The starting design was a 67-residue minibinder of three helices, and it could not be placed with confidence anywhere on its target, a GIY-YIG domain-containing protein from Paenibacillus. All structures and binding effects described here were predicted by computation, and none was measured.

Target sequence: MEKSKRKELAYNYAHSHRPMGVYRIVNTRNDKAFVGSSLNLDGVWNKHKFMLDIGNHDNKALQADWKEYGEKAFVFEILEQIKPEEDFVAEVSELAKYRKLLPDMENKWLEQLSPYGDRGYLKKK

Starting binder: QPMTDAEFDRYYASFKRQLRALRRAGASSRRIEAFGDYFMDREVGAQFGPEEIERFVERLRRRLRAQ

Predicted complex (target, then binder):
């Protein structure tokens, strides 16, 4: 009973205070970049690292370089962020608003950084 | 409440067993990622809060890198 209540409170707190935005992961050994966006900037790097460590990341070029250069070669940088309202849990429509904003923000950074080919891990649409 | 070494070993063994089963079934990267989220939120999270889950994930990653 207490553990279930504590977990519920921790879940609500984490979701009400998570920054959102656009980030990049840079291989400092070859300057290649991966650019993405997330509704949870605090957790997205750990999720990337987890999938890369177990060998099951969707981006195969990034996966290969992770294996070759190791985690220490990579840095994570927030490019731009949006912080949600403090009462985020009470306003589901606010999440939908942010979910629609992130692709446009990401596209802006993709135009500026061009993380394709020799410059990065993404493929042009 | 901190996770004991014995608790970590049990969760680690459970995680590896389930991951192995998913790989044998041909699970996609997306399905494996969803499993990881479920495991952390529902299995580990049934007993531990977010801070301890983060410590578990970091410890799990170190163990997996060591092979």
């Amino acid at each position: 009973m207490e553990k279930s209540k504590r977990k519920e409170l921790a879940y609500n707190y984490a979701h009400s205070h998570r920054p959102m935005g656009v980030y990049r992961i840079v291989n400092t050994r070859n300057d290649k970049a991966f650019v993405g966006s997330s509704l949870n900037l605090d957790g997205v790097w750990n999720k990337h690292k987890f999938m890369l460590d177990i060998g099951n990341h969707d981006n195969k070029a990034l996966q290969a370089d992770w294996k070759e250069y190791g985690e220490k070669a990579f840095v994570f940088e927030i490019l731009e962020q949006i912080k949600p309202e403090e009462d985020f849990v009470a306003e589901v429509s606010e999440l939908a608003k942010y979910r629609k904003l992130l692709p446009d923000m990401e596209n802006k950074w993709l135009e500026q950084l061009s993380p394709y080919g020799d410059r990065g891990y993404l493929k042009k649409k | 409440q901190p996770m004991t070494d014995a608790e970590f070993d049990r969760y680690y063994a459970s995680f590896k067993r389930q991951l192995r089963a998913l790989r044998r079934a041909g699970a996609s990267s997306r399905r494996i990622e969803a499993f990881g989220d479920y495991f952390m939120d529902r299995e580990v999270g049934a007993q531990f809060g977010p801070e301890e889950i983060e410590r578990f994930v970091e410890r799990l990653r170190r163990r997996l890198r060591a092979q």

## Mutant 1: G45Q + R65N

G45Q + R65N scored below the starting design. The edits gave the binder's helix 2 a glutamine in place of glycine and removed a positive charge from helix 3. Neither design had a reliable placement, so contacts could not explain the drop. The start remained the parent, meaning the best design so far and the basis of the next mutant.

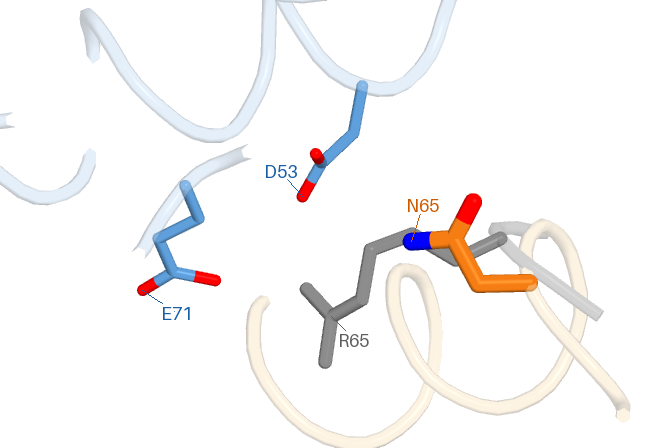
Binder edit R65N, with the old side chain in gray, the new one in orange, and target residues D53 and E71 in blue. The close-ups each come from a single predicted structure, whose polar contacts are dashed; the discussion ignores those that don't recur across predictions.

## Mutant 2: R30K

R30K was predicted to be harmless, scoring about level with the parent. The swap preserved a positive charge in helix 2, and the lysine made no lasting contact with the target, which may be why it mattered so little. It was not kept.

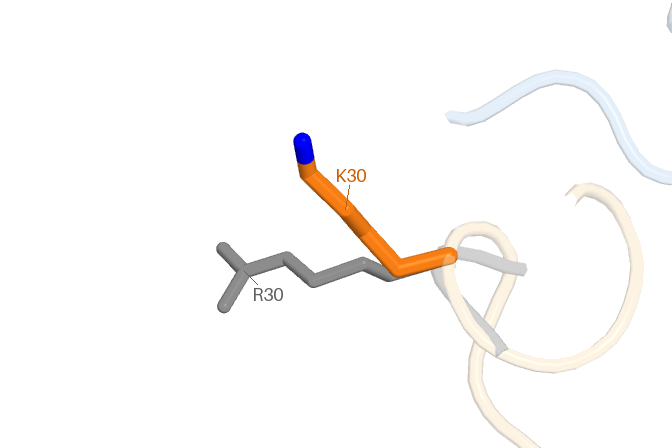
Binder edit R30K, with no target residue near enough to be drawn.

## Mutant 3: I32N + M40L

I32N + M40L was inferior by the score and was discarded. Both edits lay in helix 2, and the binding position stayed uncertain. Asparagine is polar and a poor helix former, so it may have weakened the fold, but its effect could not be separated from that of the milder M40L.

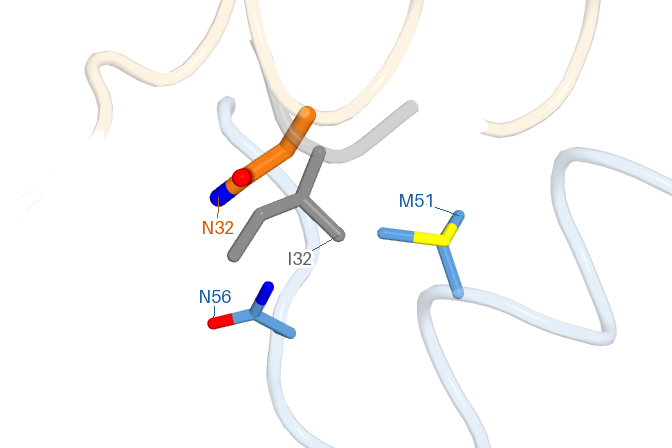
Binder edit I32N near target M51 and N56, with the old binder laid onto the new pose.

## Mutant 4: R20D + S29D

R20D + S29D scored above the start and became the parent. The binder now had a defined position on the target. Its D29, in helix 2, hydrogen-bonded to and rested against target N56, and formed a salt bridge with target K60, which a neutral serine could not do. D20, in helix 1, found no consistent partner. The contacts pointed to D29, although both edits made the binder more negative toward a lysine-bearing surface, and neither was tested alone.

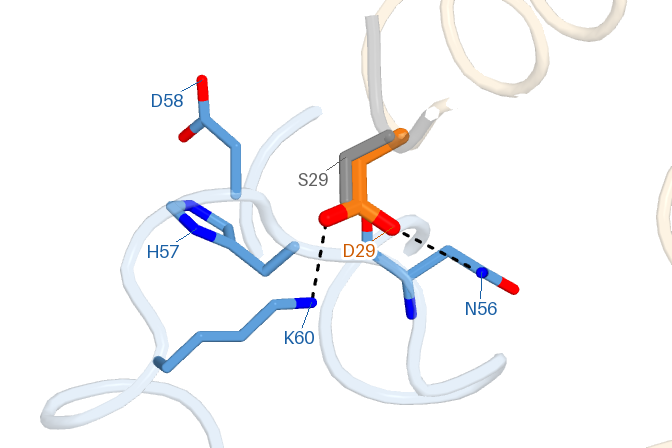
Binder edit S29D with target N56, H57, D58 and K60.

## Mutant 5: D37A + G49P

D37A + G49P was predicted to be very harmful and was dropped. In the parent, D37 of helix 2 formed a salt bridge with target K47, while the loop residue G49 had no stable target contact. The mutant could no longer be placed reliably. Losing the charge pair was one plausible cause, and forcing rigid proline into a flexible loop was another.

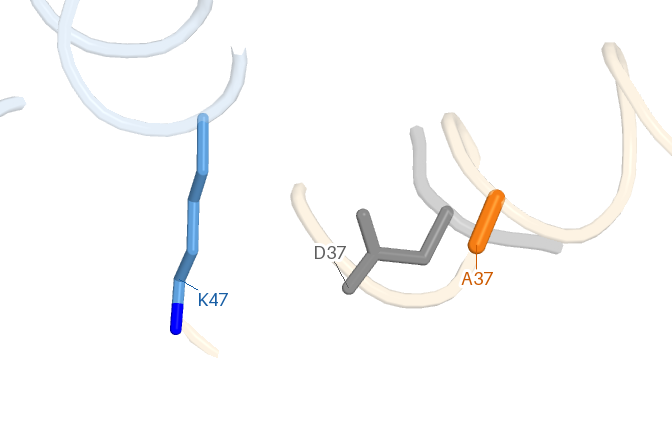
Binder edit D37A with target K47.

## Mutant 6: R23K

R23K scored far below the parent, which was retained. From helix 1, R23 had hydrogen-bonded to target N56 and to the backbone of target I54; with lysine, the binding position became uncertain. Positive charge alone was evidently not enough. Lysine ends in a single amino group, which may have been unable to serve both partners as arginine's branched tip did.

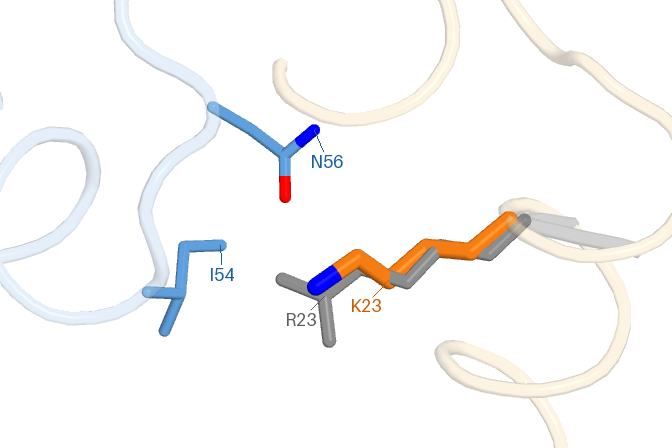
Binder edit R23K near target I54 and N56, with the mutant laid onto the parent's pose.

## Mutant 7: A46E

By the score, A46E was greatly inferior, and it was set aside. A46, in helix 2, had made no persistent contact with the target, yet the larger, charged glutamate left the binder without a dependable placement. The contacts did not explain this result.

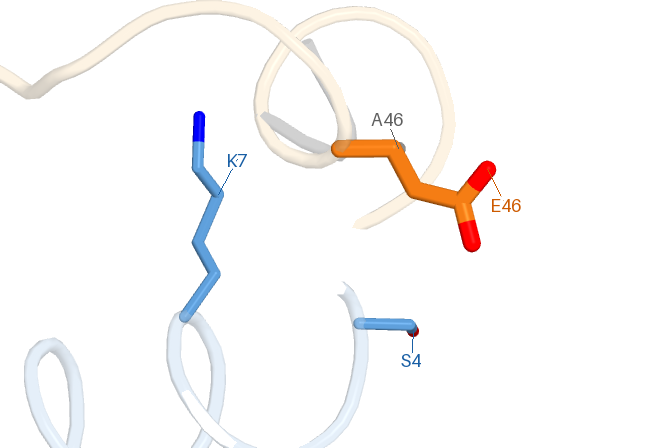
Binder edit A46E near target S4 and K7, with the mutant laid onto the parent's pose.

## Mutant 8: E54Q

E54Q was far superior by the score and was carried forward in the new parent. This helix 3 position hydrogen-bonded to target N46 both before and after, and elsewhere binder R65 stopped packing against target D53, so the contacts did not account for the large gain. Possibly a neutral amide suited the site because it could bond to asparagine without the cost of drawing a charge out of water.

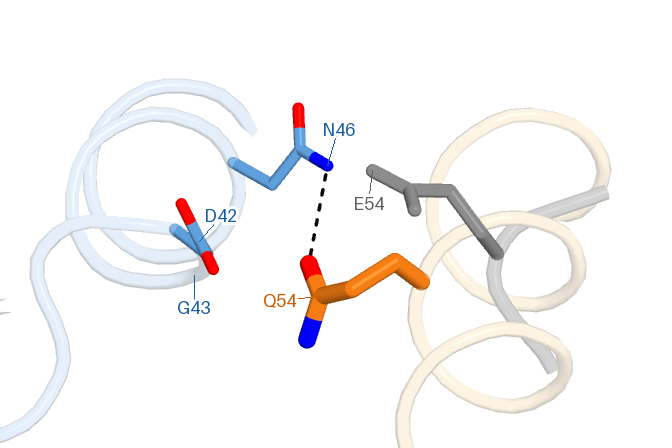
Binder edit E54Q with target D42, G43 and N46.

## Mutant 9: E33D

E33D scored far below the parent and was rejected. E33, in helix 2, had lain against target K47 and M51 while forming a salt bridge with K47. Aspartate kept the salt bridge and the M51 contact but lost the packing against K47. This suggested that glutamate's extra methylene group mattered, giving a close fit along the lysine as well as a matching charge.

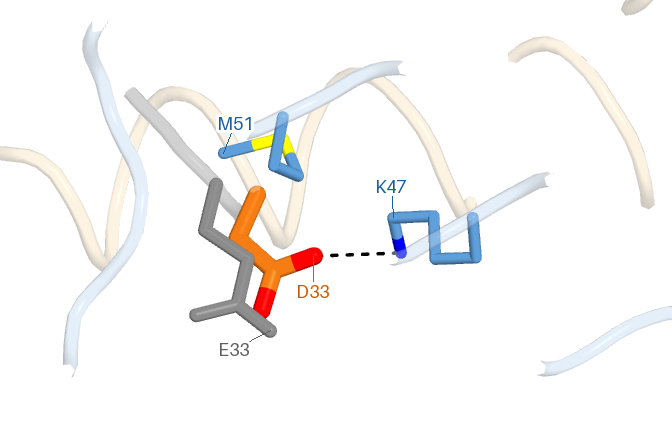
Binder edit E33D with target K47 and M51.

## Mutant 10: L64D

The prediction for L64D was strongly harmful, so leucine stayed. L64, in helix 3, had pressed against the ring of target F50, and the mutant had no convincing binding position. Aspartate probably failed because it put a water-seeking charge beside a nonpolar surface.

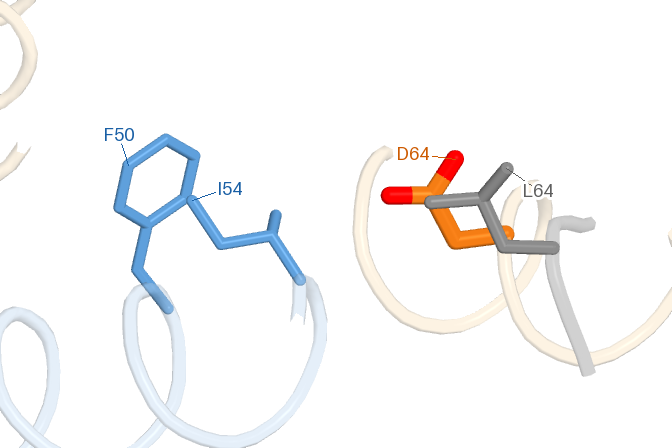
Binder edit L64D with target F50 and I54.

## Mutant 11: L60F

L60F was much inferior by the score and was not adopted. L60, one helical turn from L64, also touched target F50, and the placement again became unreliable. Phenylalanine is hydrophobic too, so the likely problem was shape: its larger, rigid ring may have crowded F50 or the binder's own helices.

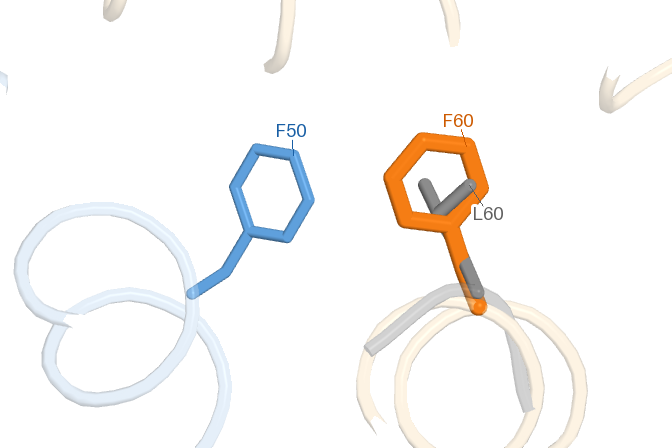
Binder edit L60F near target F50, with the mutant laid onto the parent's pose.

## Mutant 12: E33D + R65E

E33D + R65E scored far below the parent, which stood. Besides shortening the side chain that met target K47 and M51, the mutant reversed the charge of R65 in helix 3, which had formed salt bridges with target D53 and E71. No trustworthy pose remained. Repulsion between acids was plausible, but E33D had already caused a large drop alone, so the share due to R65E was unknown.

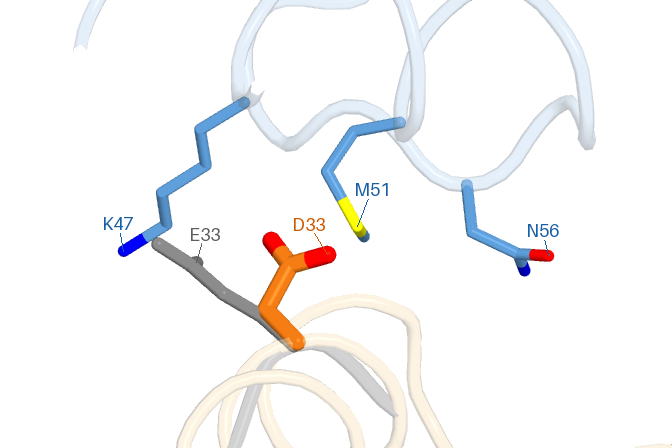
Binder edit E33D near target K47, M51 and N56, with the mutant laid onto the parent's pose.

## Mutant 13: R23L + D37K

R23L + D37K was predicted to be severely harmful and was discarded. Leucine's side chain could not replace the hydrogen bonds from R23 to target I54 and N56, and lysine put a positive charge where D37 had paired with target K47. Either change might have cost the binder its defined position.

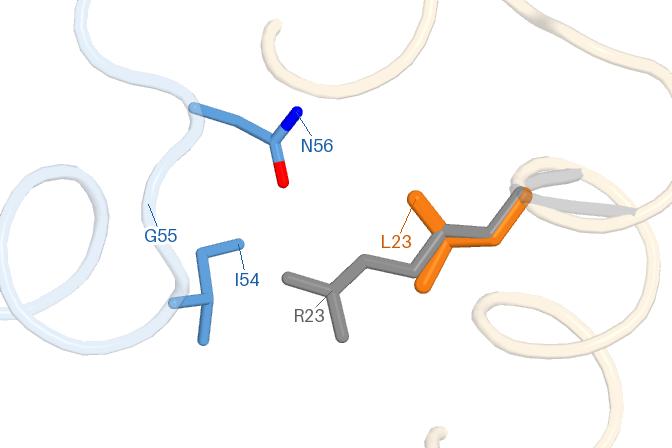
Binder edit R23L near target I54, G55 and N56, with the mutant laid onto the parent's pose.

## Mutant 14: D37L + R61V

With D37L + R61V, the design was far inferior by the score, and the parent was unchanged. R61, in helix 3, had stretched along target K49 and F50 and formed salt bridges with D53 and E71, despite the nearby positive charge of K49. Valine had neither that reach nor the charge, and D37L removed the salt bridge to target K47. The pose became doubtful, and the two losses could not be told apart.

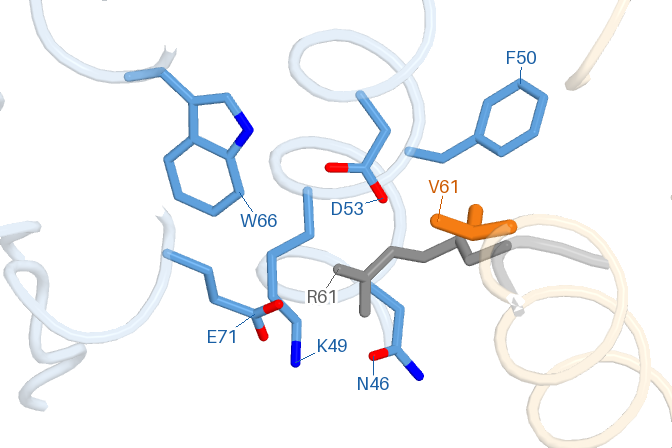
Binder edit R61V near target N46, K49, F50, D53, W66 and E71, with the mutant laid onto the parent's pose.

## Mutant 15: F15P + R65I

F15P + R65I scored far below the parent and was not kept. F15 had contacted target F50, and proline could both remove that contact and kink helix 1. Isoleucine, meanwhile, could not sustain the salt bridges from R65 to target D53 and E71. Either or both may have left the binder without a clear placement.

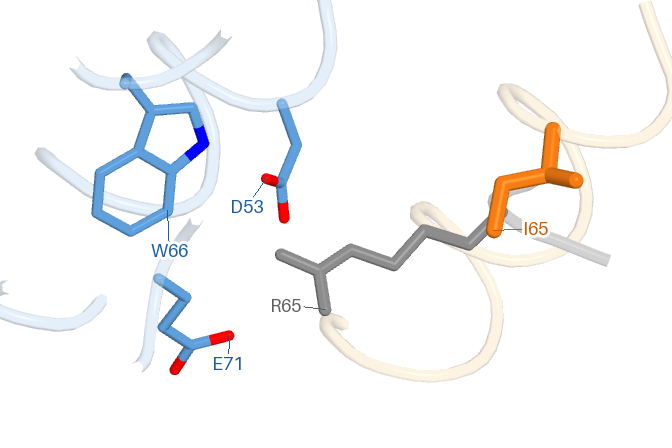
Binder edit R65I with target D53, W66 and E71.

## Mutant 16: R23Q

R23Q was predicted to be helpful and was kept. Glutamine preserved the hydrogen bonds to target N56 and the I54 backbone, and binder L19, one turn away in helix 1, newly settled against I54. The shorter side chain may have let that helix sit closer. Together with the lysine and leucine mutants, this suggested that position 23 needed a branched, hydrogen-bonding tip and could do without a charge.

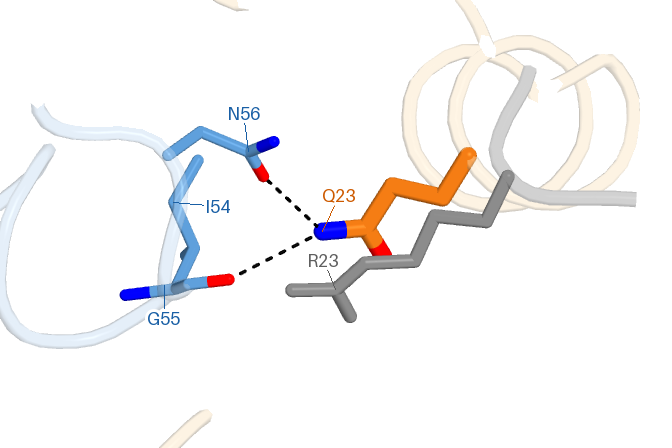
Binder edit R23Q with target I54, G55 and N56.

## The final design

Mutant 16 was the best overall, carrying R20D + R23Q + S29D + E54Q. It scored far above the start, and its interface was predicted with confidence.

Final binder: QPMTDAEFDRYYASFKRQLDALQRAGASDRRIEAFGDYFMDREVGAQFGPEEIQRFVERLRRRLRAQ

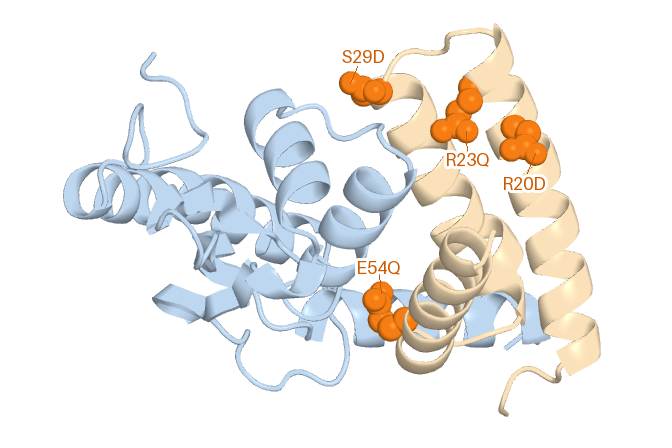
The whole final complex, with the target in pale blue, the binder in pale orange, and side chains that differ from the start as orange spheres.

## What the target favored

The predictions favored a hydrophobic center bordered by polar partners. Binder F15, L60 and L64 gathered around target F50, with L19 on target I54. Leucine was preferred to a bulkier ring at 60 and to an acid at 64.

Along helix 2, the favored design offered acids to the target's lysines: D29 to K60, and E33 and D37 to K47, with glutamate's full length preferred at 33. Binder I32 rested against target N56. On helix 3 the charges ran the other way, with R61 and R65 reaching target D53 and E71. Positions 29, 32, 37, 61 and 65 were edited only in pairs with other changes, so their individual importance remained an inference.

At two positions facing the target's asparagines, glutamine scored above the charged residues tried: Q23 at target N56 and the I54 backbone, and Q54 at target N46 and G43. Binder V57 and E58 also met N46. The predictions argued against removing or reversing the paired charges, against the mutants containing proline, and against glutamate at 46. They also warned against assuming that a similar side chain would fit, as lysine at 23, aspartate at 33 and phenylalanine at 60 each showed.